# Recognizing a helix and a strand edge on a Pseudomonas transcriptional regulator

The site on this Pseudomonas transcriptional regulator poses a mixed chemical problem. A helix displays leucines and aromatic rings among arginines and glutamates, while the strand beside it offers backbone groups that can hydrogen-bond. A partner has to cover the greasy surface without stranding the polar groups away from water. Here that partner is a 94-residue minibinder that faces the site with a sheet of five strands.

Target sequence: MSTPLIVNSRQAFQANVIAGASANWMLHPGIQFRVQEEAQAQGIALRLEPQAVSRSQLYRALELRFERPQDFACCYLFLDPERALVIWQALPPNPDSAVLESLETAALSLAGLECLAPAPSSAIVRPCT

Starting binder sequence: MDLLEALKELAKEFKAELEYNGNGRILTISYRKGKKIAMLQAFLDSKDEVLDAHLSYFDPDGIFKSIRFPGLKEKSDEELADAIDEIKKVLEDL

Co-folded model of the target and the binder:
């Protein structure tokens, strides 16, 4: 019996993704980023368990995807068999931290979860107030 | 059956928005009727063959639904026609 690798930081998650390894980054109870295969392609999924997502978030996600396709063009949105909301994006070849941060940001924005985003990894100079 | 062309024809039939996303790997068909939105997203392989798709919408009771269409490359023409009919039914009833 195997246990999923769980990481607790953006940096650890991105390091595993860059290395081609699988990882689950738990942002909040019921909300995680994970490496996930869809249609034979590896990607990054933001996954919200049913108890962690509201009807208004689901509606807003569809509405944003419809109204702002250029901002969310790469986002593949569905419910998985456990009825969790999944926002999946295919990984480009040889992703770097900047690409991964961009993918993470798009998924969080589509889900209305911008408040869960960590500070940008490239800067320690901006204190949150 | 050429499923990609069938999906394009479906979009034309309903006057839905059709777009290629993610460097052409994701085909998205979006249909709005008033405030109601239905979205079909299909993942394509490098030959533009449809691999998987999801249809997401709110049903009349306000329940968010996502119908998965897995393994489309391996489906018979009858199965693909059935999938198309199921999608059309959702859009007609939206």
């Amino acid at each position: 019996m195997s246990t999923p690798l769980i990481v607790n930081s953006r940096q650890a998650f991105q390091a595993n993704v860059i290395a081609g390894a699988s990882a689950n980054w738990m942002l909040h109870p019921g909300i995680q980023f994970r490496v996930q295969e869809e249609a034979q392609a590896q990607g990054i999924a933001l996954r919200l368990e049913p108890q962690a997502v509201s009807r208004s978030q689901l509606y807003r996600a569809l509405e944003l995807r419809f109204e702002r396709p250029q901002d969310f063009a790469c986002c593949y949105l569905f419910l998985d068999p456990e009825r969790a909301l999944v926002i999946w994006q295919a990984l480009p070849p040889n992703p770097d931290s900047a690409v991964l941060e961009s993918l993470e940001t798009a998924a969080l924005s589509l889900a209305g979860l911008e408040c869960l985003a960590p500070a940008p990894s490239s800067a320690i100079v901006r204190p949150c107030t | 059956m050429d499923l990609l062309e069938a999906l394009k024809e479906l979009a034309k039939e309903f006057k839905a928005e059709l777009e290629y996303n993610g460097n052409g790997r994701i085909l998205t068909i979006s249909y709005r009727k008033g405030k109601k939105i239905a979205m079909l997203q299909a993942f394509l392989d490098s030959k533009d063959e449809v691999l998987d798709a999801h249809l997401s919408y709110f049903d009349p009771d306000g329940i968010f639904k996502s119908i998965r269409f897995p393994g489309l490359k391996e489906k018979s023409d009858e199965e693909l026609a059935d999938a198309i009919d199921e999608i059309k039914k959702v859009l007609e009833d939206l």

All structures and outcomes here are computed, so every verdict on binding is a prediction from a modelled interface, not a measurement. Each mutant carries swaps in the binder and is compared with the reference, the best design up to that point. Its swaps are discarded unless it becomes the new reference.

## 1. F64H/S66E

The F64H/S66E mutant looks, by prediction, like a far worse binder than the reference. On the binder's fifth strand, F64 rests against target L58, L62 and L79, and S66 touches target F78 and L79 while hydrogen-bonding to the L79 backbone. The mutant cannot be placed reliably on the target. A polar ring and a carboxylate probably suit this oily patch poorly, though their effects cannot be separated.

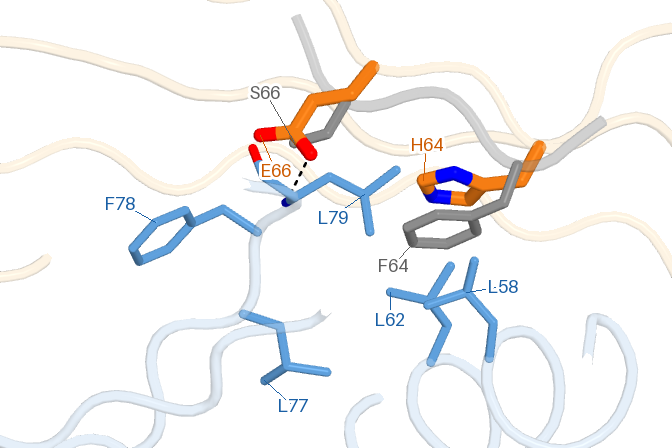
F64H/S66E near target L58, L62, F78 and L79, with old side chains in gray, new ones in orange and target residues in blue. Each close-up shows one of several predicted models, with close polar atoms joined by dashes; the text counts only contacts that most of the models share.

## 2. M39I/I87V

For M39I/I87V, the predicted binding is about unchanged. Binder M39, on the third strand, spans target L62, R65 and F66; the shorter isoleucine keeps L62 and R65 but misses F66, apparently at little cost. Position 87, in the binder's second helix, stays clear of lasting contact with either side chain.

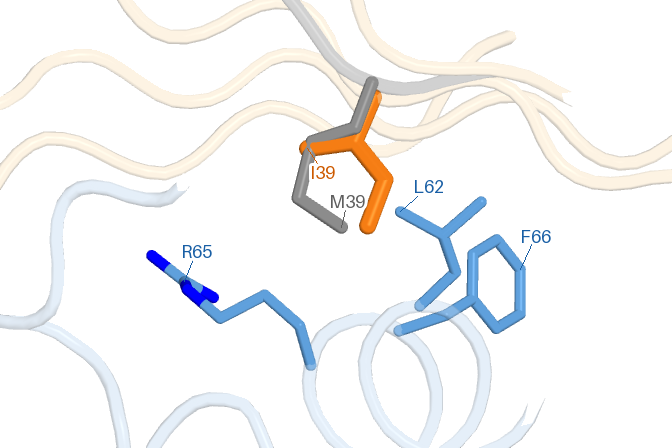
M39I beside target L62, R65 and F66.

## 3. T28E/F43K

Adding T28E/F43K should make binding much weaker. Binder T28, on the second strand, hydrogen-bonds to target R65, and binder F43, on the third, covers target A39, A41 and W88. No dependable complex emerges for the mutant. Burying lysine against a nonpolar surface is a plausible penalty, and glutamate may fit badly where the compact threonine sits.

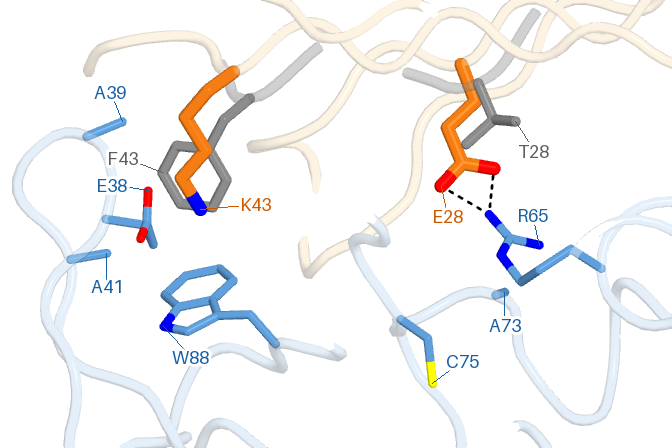
F43K and T28E with target A39, A41, R65 and W88.

## 4. T28D/D52I

Predicted engagement of the target wanes with T28D/D52I. Binder D28 replaces threonine's hydrogen bond with a salt bridge to target R65, but binder E19 loses its own bridge to that arginine. The carboxylates may be competing for one partner, so the new ion pair is only an exchange. On the fourth strand, binder I52 touches target A39 as aspartate does, and could also contribute to the decline.

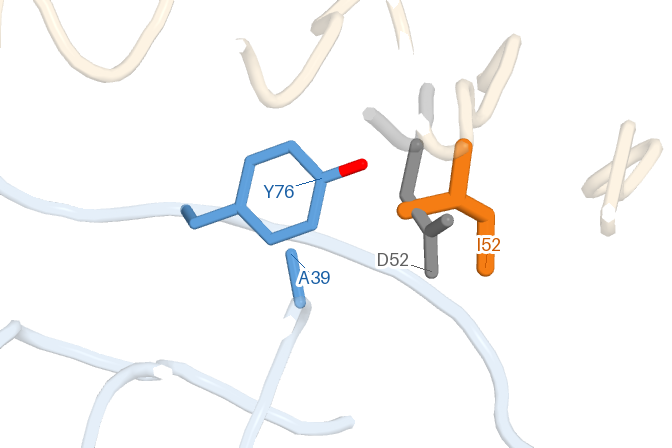
D52I near target A39 and Y76.

## 5. Q41A/F64Y

The binder bearing Q41A/F64Y is predicted to underperform the reference. From the binder's third strand, Q41 hydrogen-bonds to the backbone of target C75 and L77; alanine keeps only the contact with target Y76. Binder Y64 trades target L62 for L85, and the bond from binder T28 to target R65 disappears, although binder H54 gains one to target E38. Leaving the strand edge without its amide partner is a likely cost, as is bringing a hydroxyl among leucines.

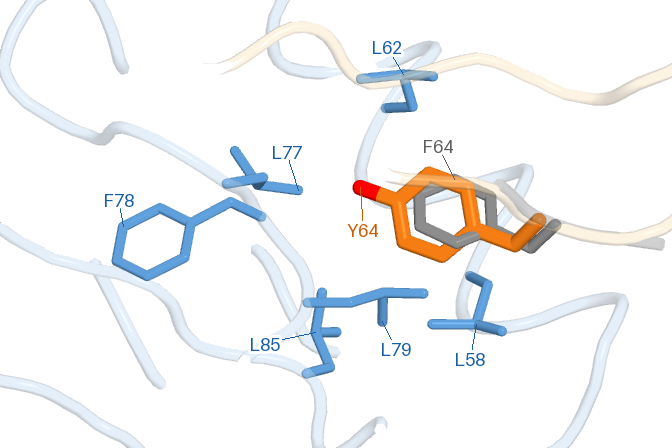
F64Y among target L58, L62, L79 and L85.

## 6. I26L/L51F

Under I26L/L51F, predicted binding is preserved. Binder I26, on the second strand, lies against target C74 and Y76, whereas leucine only grazes target A73 and Y76. On the fourth strand, binder F51 keeps target A39 and adds Q40. Either both changes matter little or they offset each other.

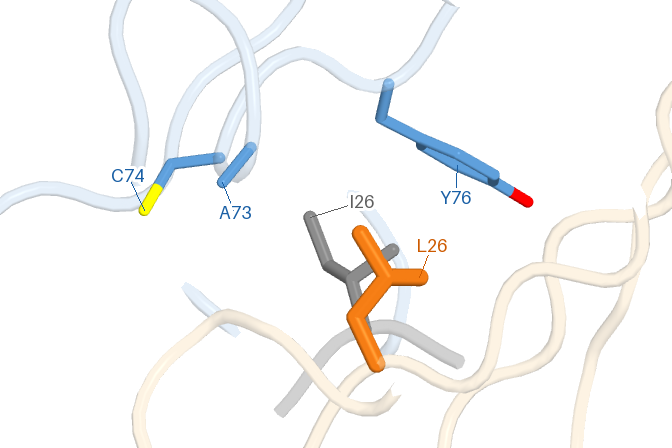
I26L beside target A73, C74 and Y76.

## 7. I26M/K35R

The I26M/K35R mutant looks like a better binder in the prediction and becomes the reference. Binder M26 keeps target Y76 but gives up C74, and in a binder loop R35 makes the same backbone hydrogen bond to target Y59 as lysine. Flexible methionine may settle more comfortably against the tyrosine ring, but the contacts do not explain the gain.

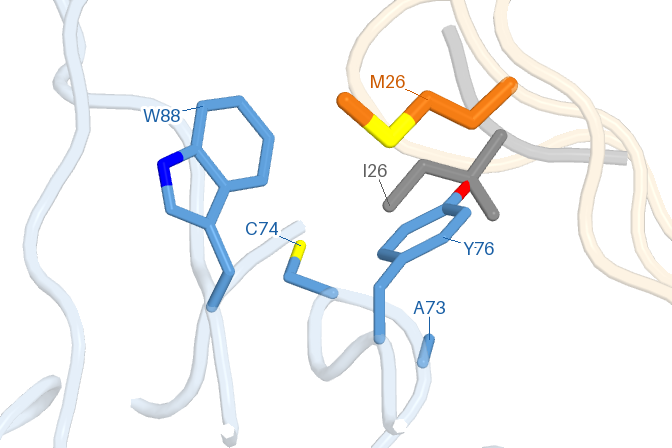
I26M with target A73, C74, Y76 and W88.

## 8. I37L/F64W

The computed verdict on I37L/F64W is weakened binding. On the binder's third strand, L37 retains isoleucine's contacts with target L62, E63 and F66 and adds Y59. Binder W64 reaches target L62 and L85 as well as L58 and L79. Yet binder F58 and G62 both lose hold of target R55, suggesting that the bulky indole gains surface by displacing its neighbors.

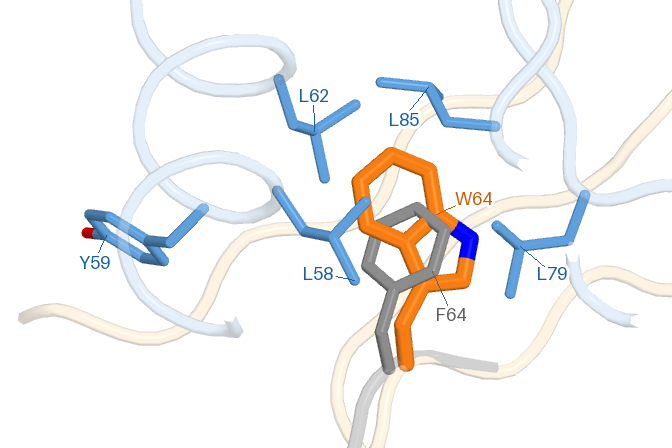
F64W among target L58, L62, L79 and L85.

## 9. E17Q/F43I

Adding E17Q/F43I should make binding much tighter, and this mutant becomes the reference. On the binder's first strand, E17 merely brushes target F66, while Q17 rests against it and hydrogen-bonds to its backbone. An amide can donate to a carbonyl, which a carboxylate cannot.

Binder I43 touches the same target residues as phenylalanine: E38, A39, Y76 and W88. Nearby, binder Q41 and H54 gain backbone hydrogen bonds to target Y76, and binder M26 reaches target C75. The smaller side chain may let the sheet sit closer, but neither swap can be credited alone.

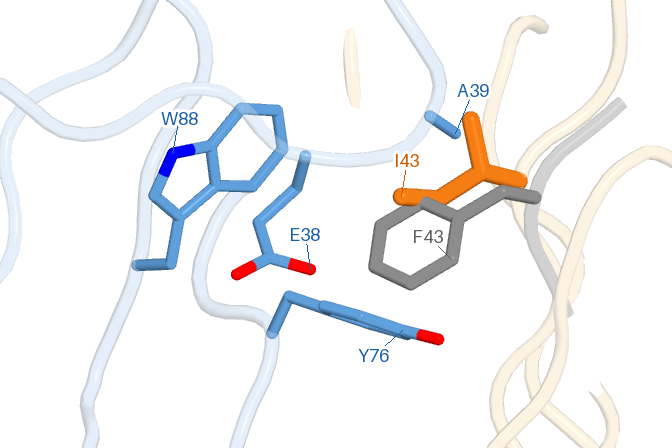
F43I against target E38, A39, Y76 and W88.

## 10. S56M/F64I

Predicted engagement persists essentially unchanged with S56M/F64I. Serine 56, on the binder's fourth strand, hardly reaches the target, whereas methionine meets target L62, L77, F78, L79 and L85. Meanwhile binder I64 loses target L79, and binder F58 loses target R55 and L58. Nonpolar contact seems to be redistributed without net benefit.

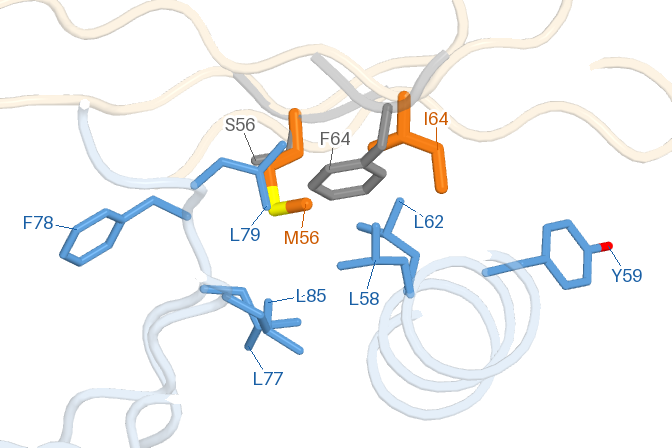
F64I and S56M among target L58, L62, L77, F78, L79 and L85.

## 11. M26L/G62D

The binder bearing M26L/G62D is expected to perform like the reference. Binder L26 keeps target Y76 and exchanges C75 for C74. On the fifth strand, binder D62 replaces glycine's backbone bond to target R55 with a salt bridge, and hydrogen-bonds to target Y59. These gains may be cancelled by lost backbone bonds, from binder R35 to target Y59 and from binder Q41 and H54 to target Y76.

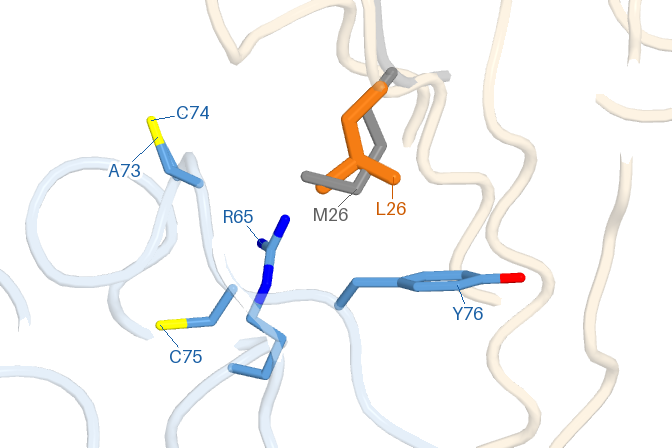
M26L near target C74, C75 and Y76.

## 12. F64M/S66K

Under F64M/S66K, predicted binding is severely impaired. Binder M64 preserves phenylalanine's contacts with the target leucines and its backbone bond to target R83. Binder K66 still touches target L79 but loses both target F78 and serine's hydrogen bond to the L79 backbone, and farther off binder I43 leaves target W88. Lysine is the likelier culprit: as in mutant 1, a long charged side chain replaces a small hydroxyl, though position 64 changes in both cases.

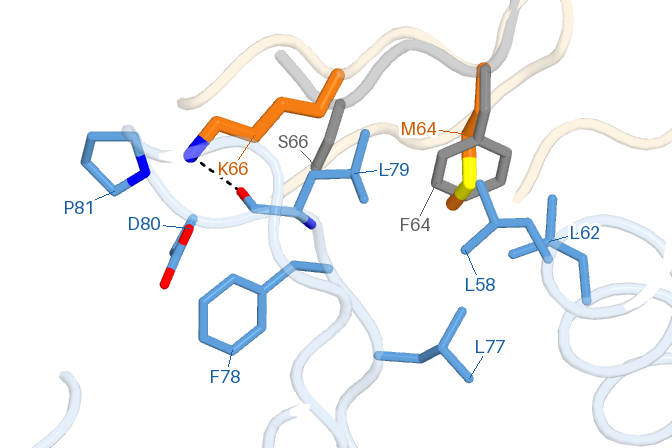
F64M and S66K with target L58, L62, F78 and L79.

## 13. G62A/F64W

The G62A/F64W mutant looks like a worse binder than the reference in the model. Binder A62 loses the backbone bond to target R55 and makes no lasting contact. Binder W64 trades target L62 for L85, while binder Q17 and I37 slip off target F66. Tryptophan is shared with mutant 8, which strengthens the inference that it is too large here.

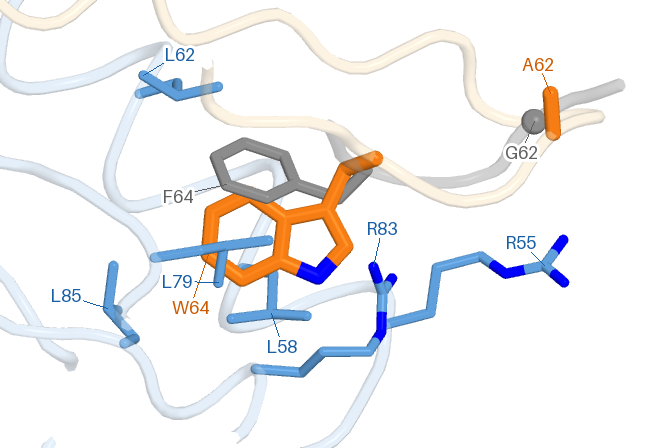
F64W and G62A near target R55, L58, L62, L79 and L85.

## 14. R35M/F58H

For R35M/F58H, the prediction is no real change in binding. Binder M35 keeps the bond to target Y59, as befits an interaction made by the backbone. On the fourth strand, binder H58 retains target Y59 and L62 but releases R55 and L58. Binder Q17, G62 and F64 lose hydrogen bonds, perhaps offset as binder S56 bonds to the target L77 backbone and F64 reaches target L77 and L85.

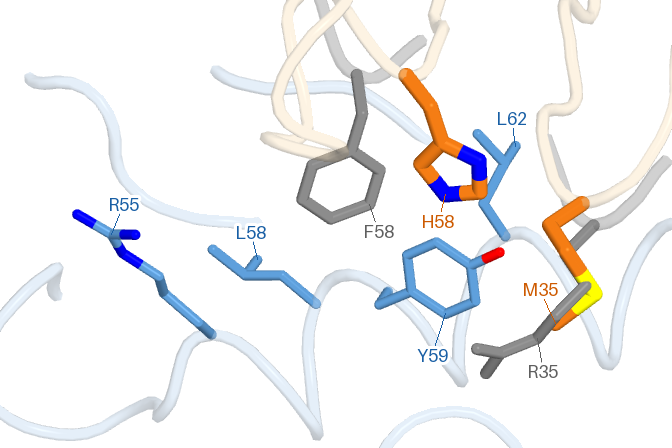
F58H and R35M beside target R55, L58, Y59 and L62.

## 15. A42G/S56N

Adding A42G/S56N should make binding tighter, and both swaps pass into a new reference. Binder position 42, on the third strand, only skims target Y76 as alanine or glycine. Binder N56 turns serine's glancing contact into a hydrogen bond to the target L77 backbone. The longer amide seems well suited to this strand edge and may account for the gain, even though binder N21 lets go of target A73.

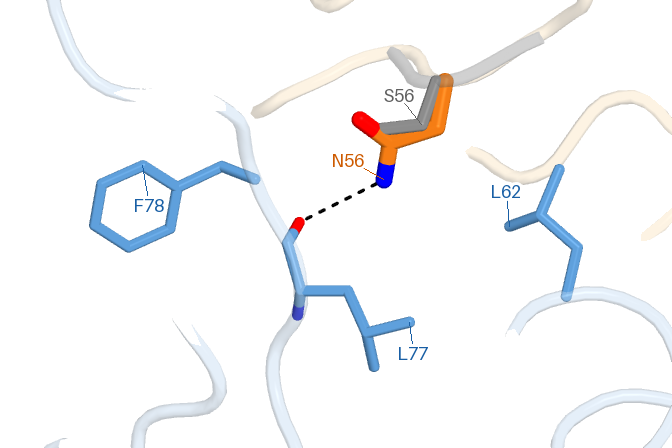
S56N near target L62, L77 and F78.

## 16. Q17R/G42A

Predicted engagement holds steady with Q17R/G42A. Binder R17, also a hydrogen-bond donor, keeps glutamine's contact and backbone bond with target F66. Binder A42 again only skims target Y76, and a few contacts with the target helix lapse, including that of binder F64 with target L62. Restoring alanine without evident cost points to N56 as the useful swap in mutant 15, unless R17 masks a loss.

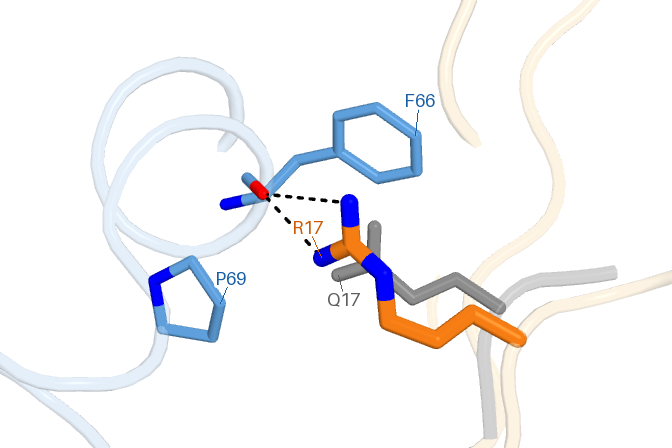
Q17R beside target F66 and P69.

## 17. R35F/I37V

The binder bearing R35F/I37V is predicted to match the reference. Binder F35 maintains the backbone bond to target Y59, again suggesting that this side chain matters little. The shorter binder V37 keeps target F66 but loses L62 and E63, contacts that appear dispensable here.

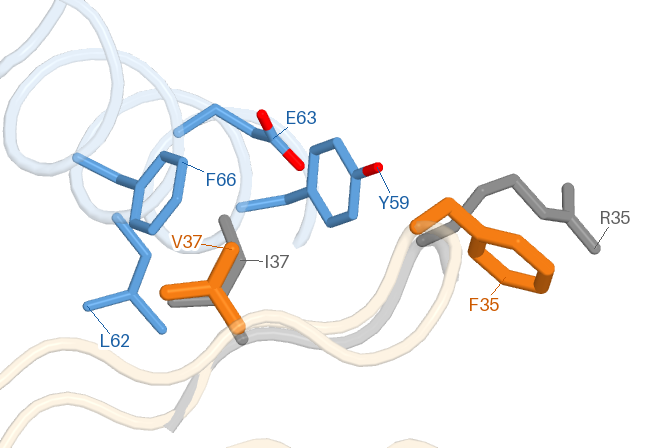
I37V and R35F with target Y59, L62, E63 and F66.

## 18. R32L/G62L

Under R32L/G62L, modelled binding is maintained. On the second strand, binder L32 still touches target F66 but forfeits arginine's salt bridges to target E63 and E67. Binder L62 keeps the backbone bond to target R55 and also leans against that residue. The bridges may be worth little, as is common for ion pairs exposed to water, or the added contact may compensate.

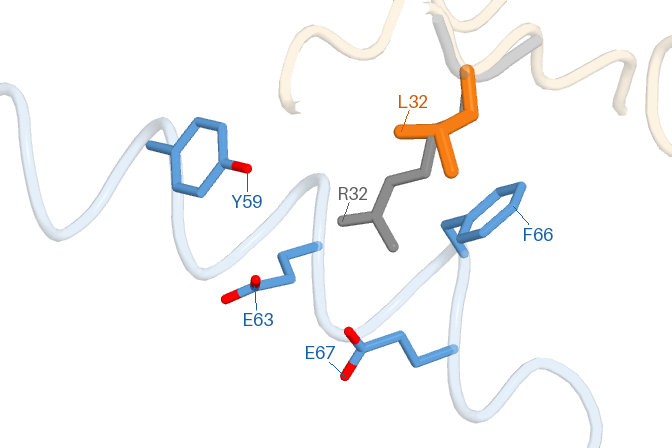
R32L near target E63, F66 and E67.

## 19. G62Y/F64L

The G62Y/F64L mutant looks like neither a better nor a worse binder in the prediction. Binder Y62 gives up the bond to target R55 and rests against target Y59. Binder L64 loses the backbone bond to target R83 but still meets target L58, L62 and L79. Some contacts with the target helix fade elsewhere, yet this leucine patch does not seem to require an aromatic partner.

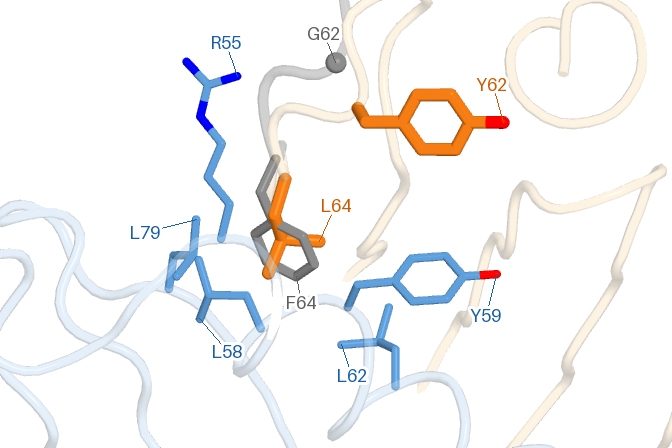
F64L and G62Y among target R55, L58, Y59, L62 and L79.

## What the target asks of a binder

The best design is mutant 15, which carries E17Q, I26M, K35R, A42G, F43I and S56N. Its modelled interface is confident, and it is predicted to bind far better than the starting design.

Final binder sequence: MDLLEALKELAKEFKAQLEYNGNGRMLTISYRKGRKIAMLQGILDSKDEVLDAHLNYFDPDGIFKSIRFPGLKEKSDEELADAIDEIKKVLEDL

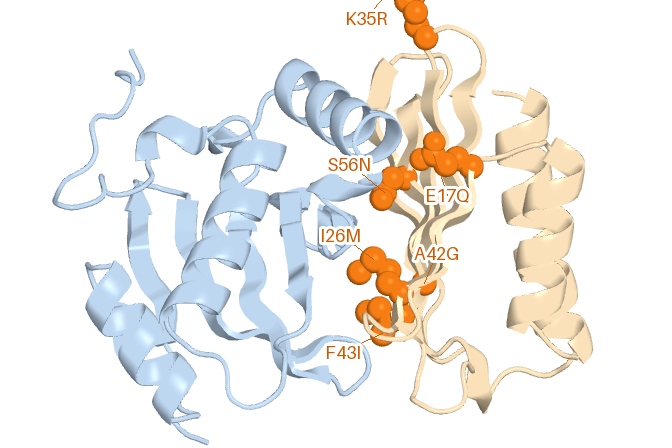
The whole final complex, with the target in pale blue, the binder in pale orange and side chains that differ from the start as orange spheres.

The predictions favor neutral polar side chains that meet the target's backbone: binder Q41, N56 and S66 along the stretch from target C75 to L79, and a donor such as glutamine or arginine at binder position 17 for target F66. Target R65 appears well served by binder E19 together with neutral T28.

They also favor nonpolar side chains of moderate size. Isoleucine suits binder position 43 against target Y76 and W88, methionine or leucine serves at 26, and phenylalanine, leucine or isoleucine fits 64 among the target leucines. Binder I37, M39 and F58 cover the target helix but tolerate some trimming, while binder positions 35 and 62 accept varied side chains.

The binder changes to avoid, with the caution that each comes paired with another swap, are a charge at 66, lysine at 43, an acid at 28, loss of the amide at 41, and tryptophan, tyrosine or histidine at 64. Extra surface or a new salt bridge brings no predicted benefit in these mutants when it comes at the expense of existing contacts.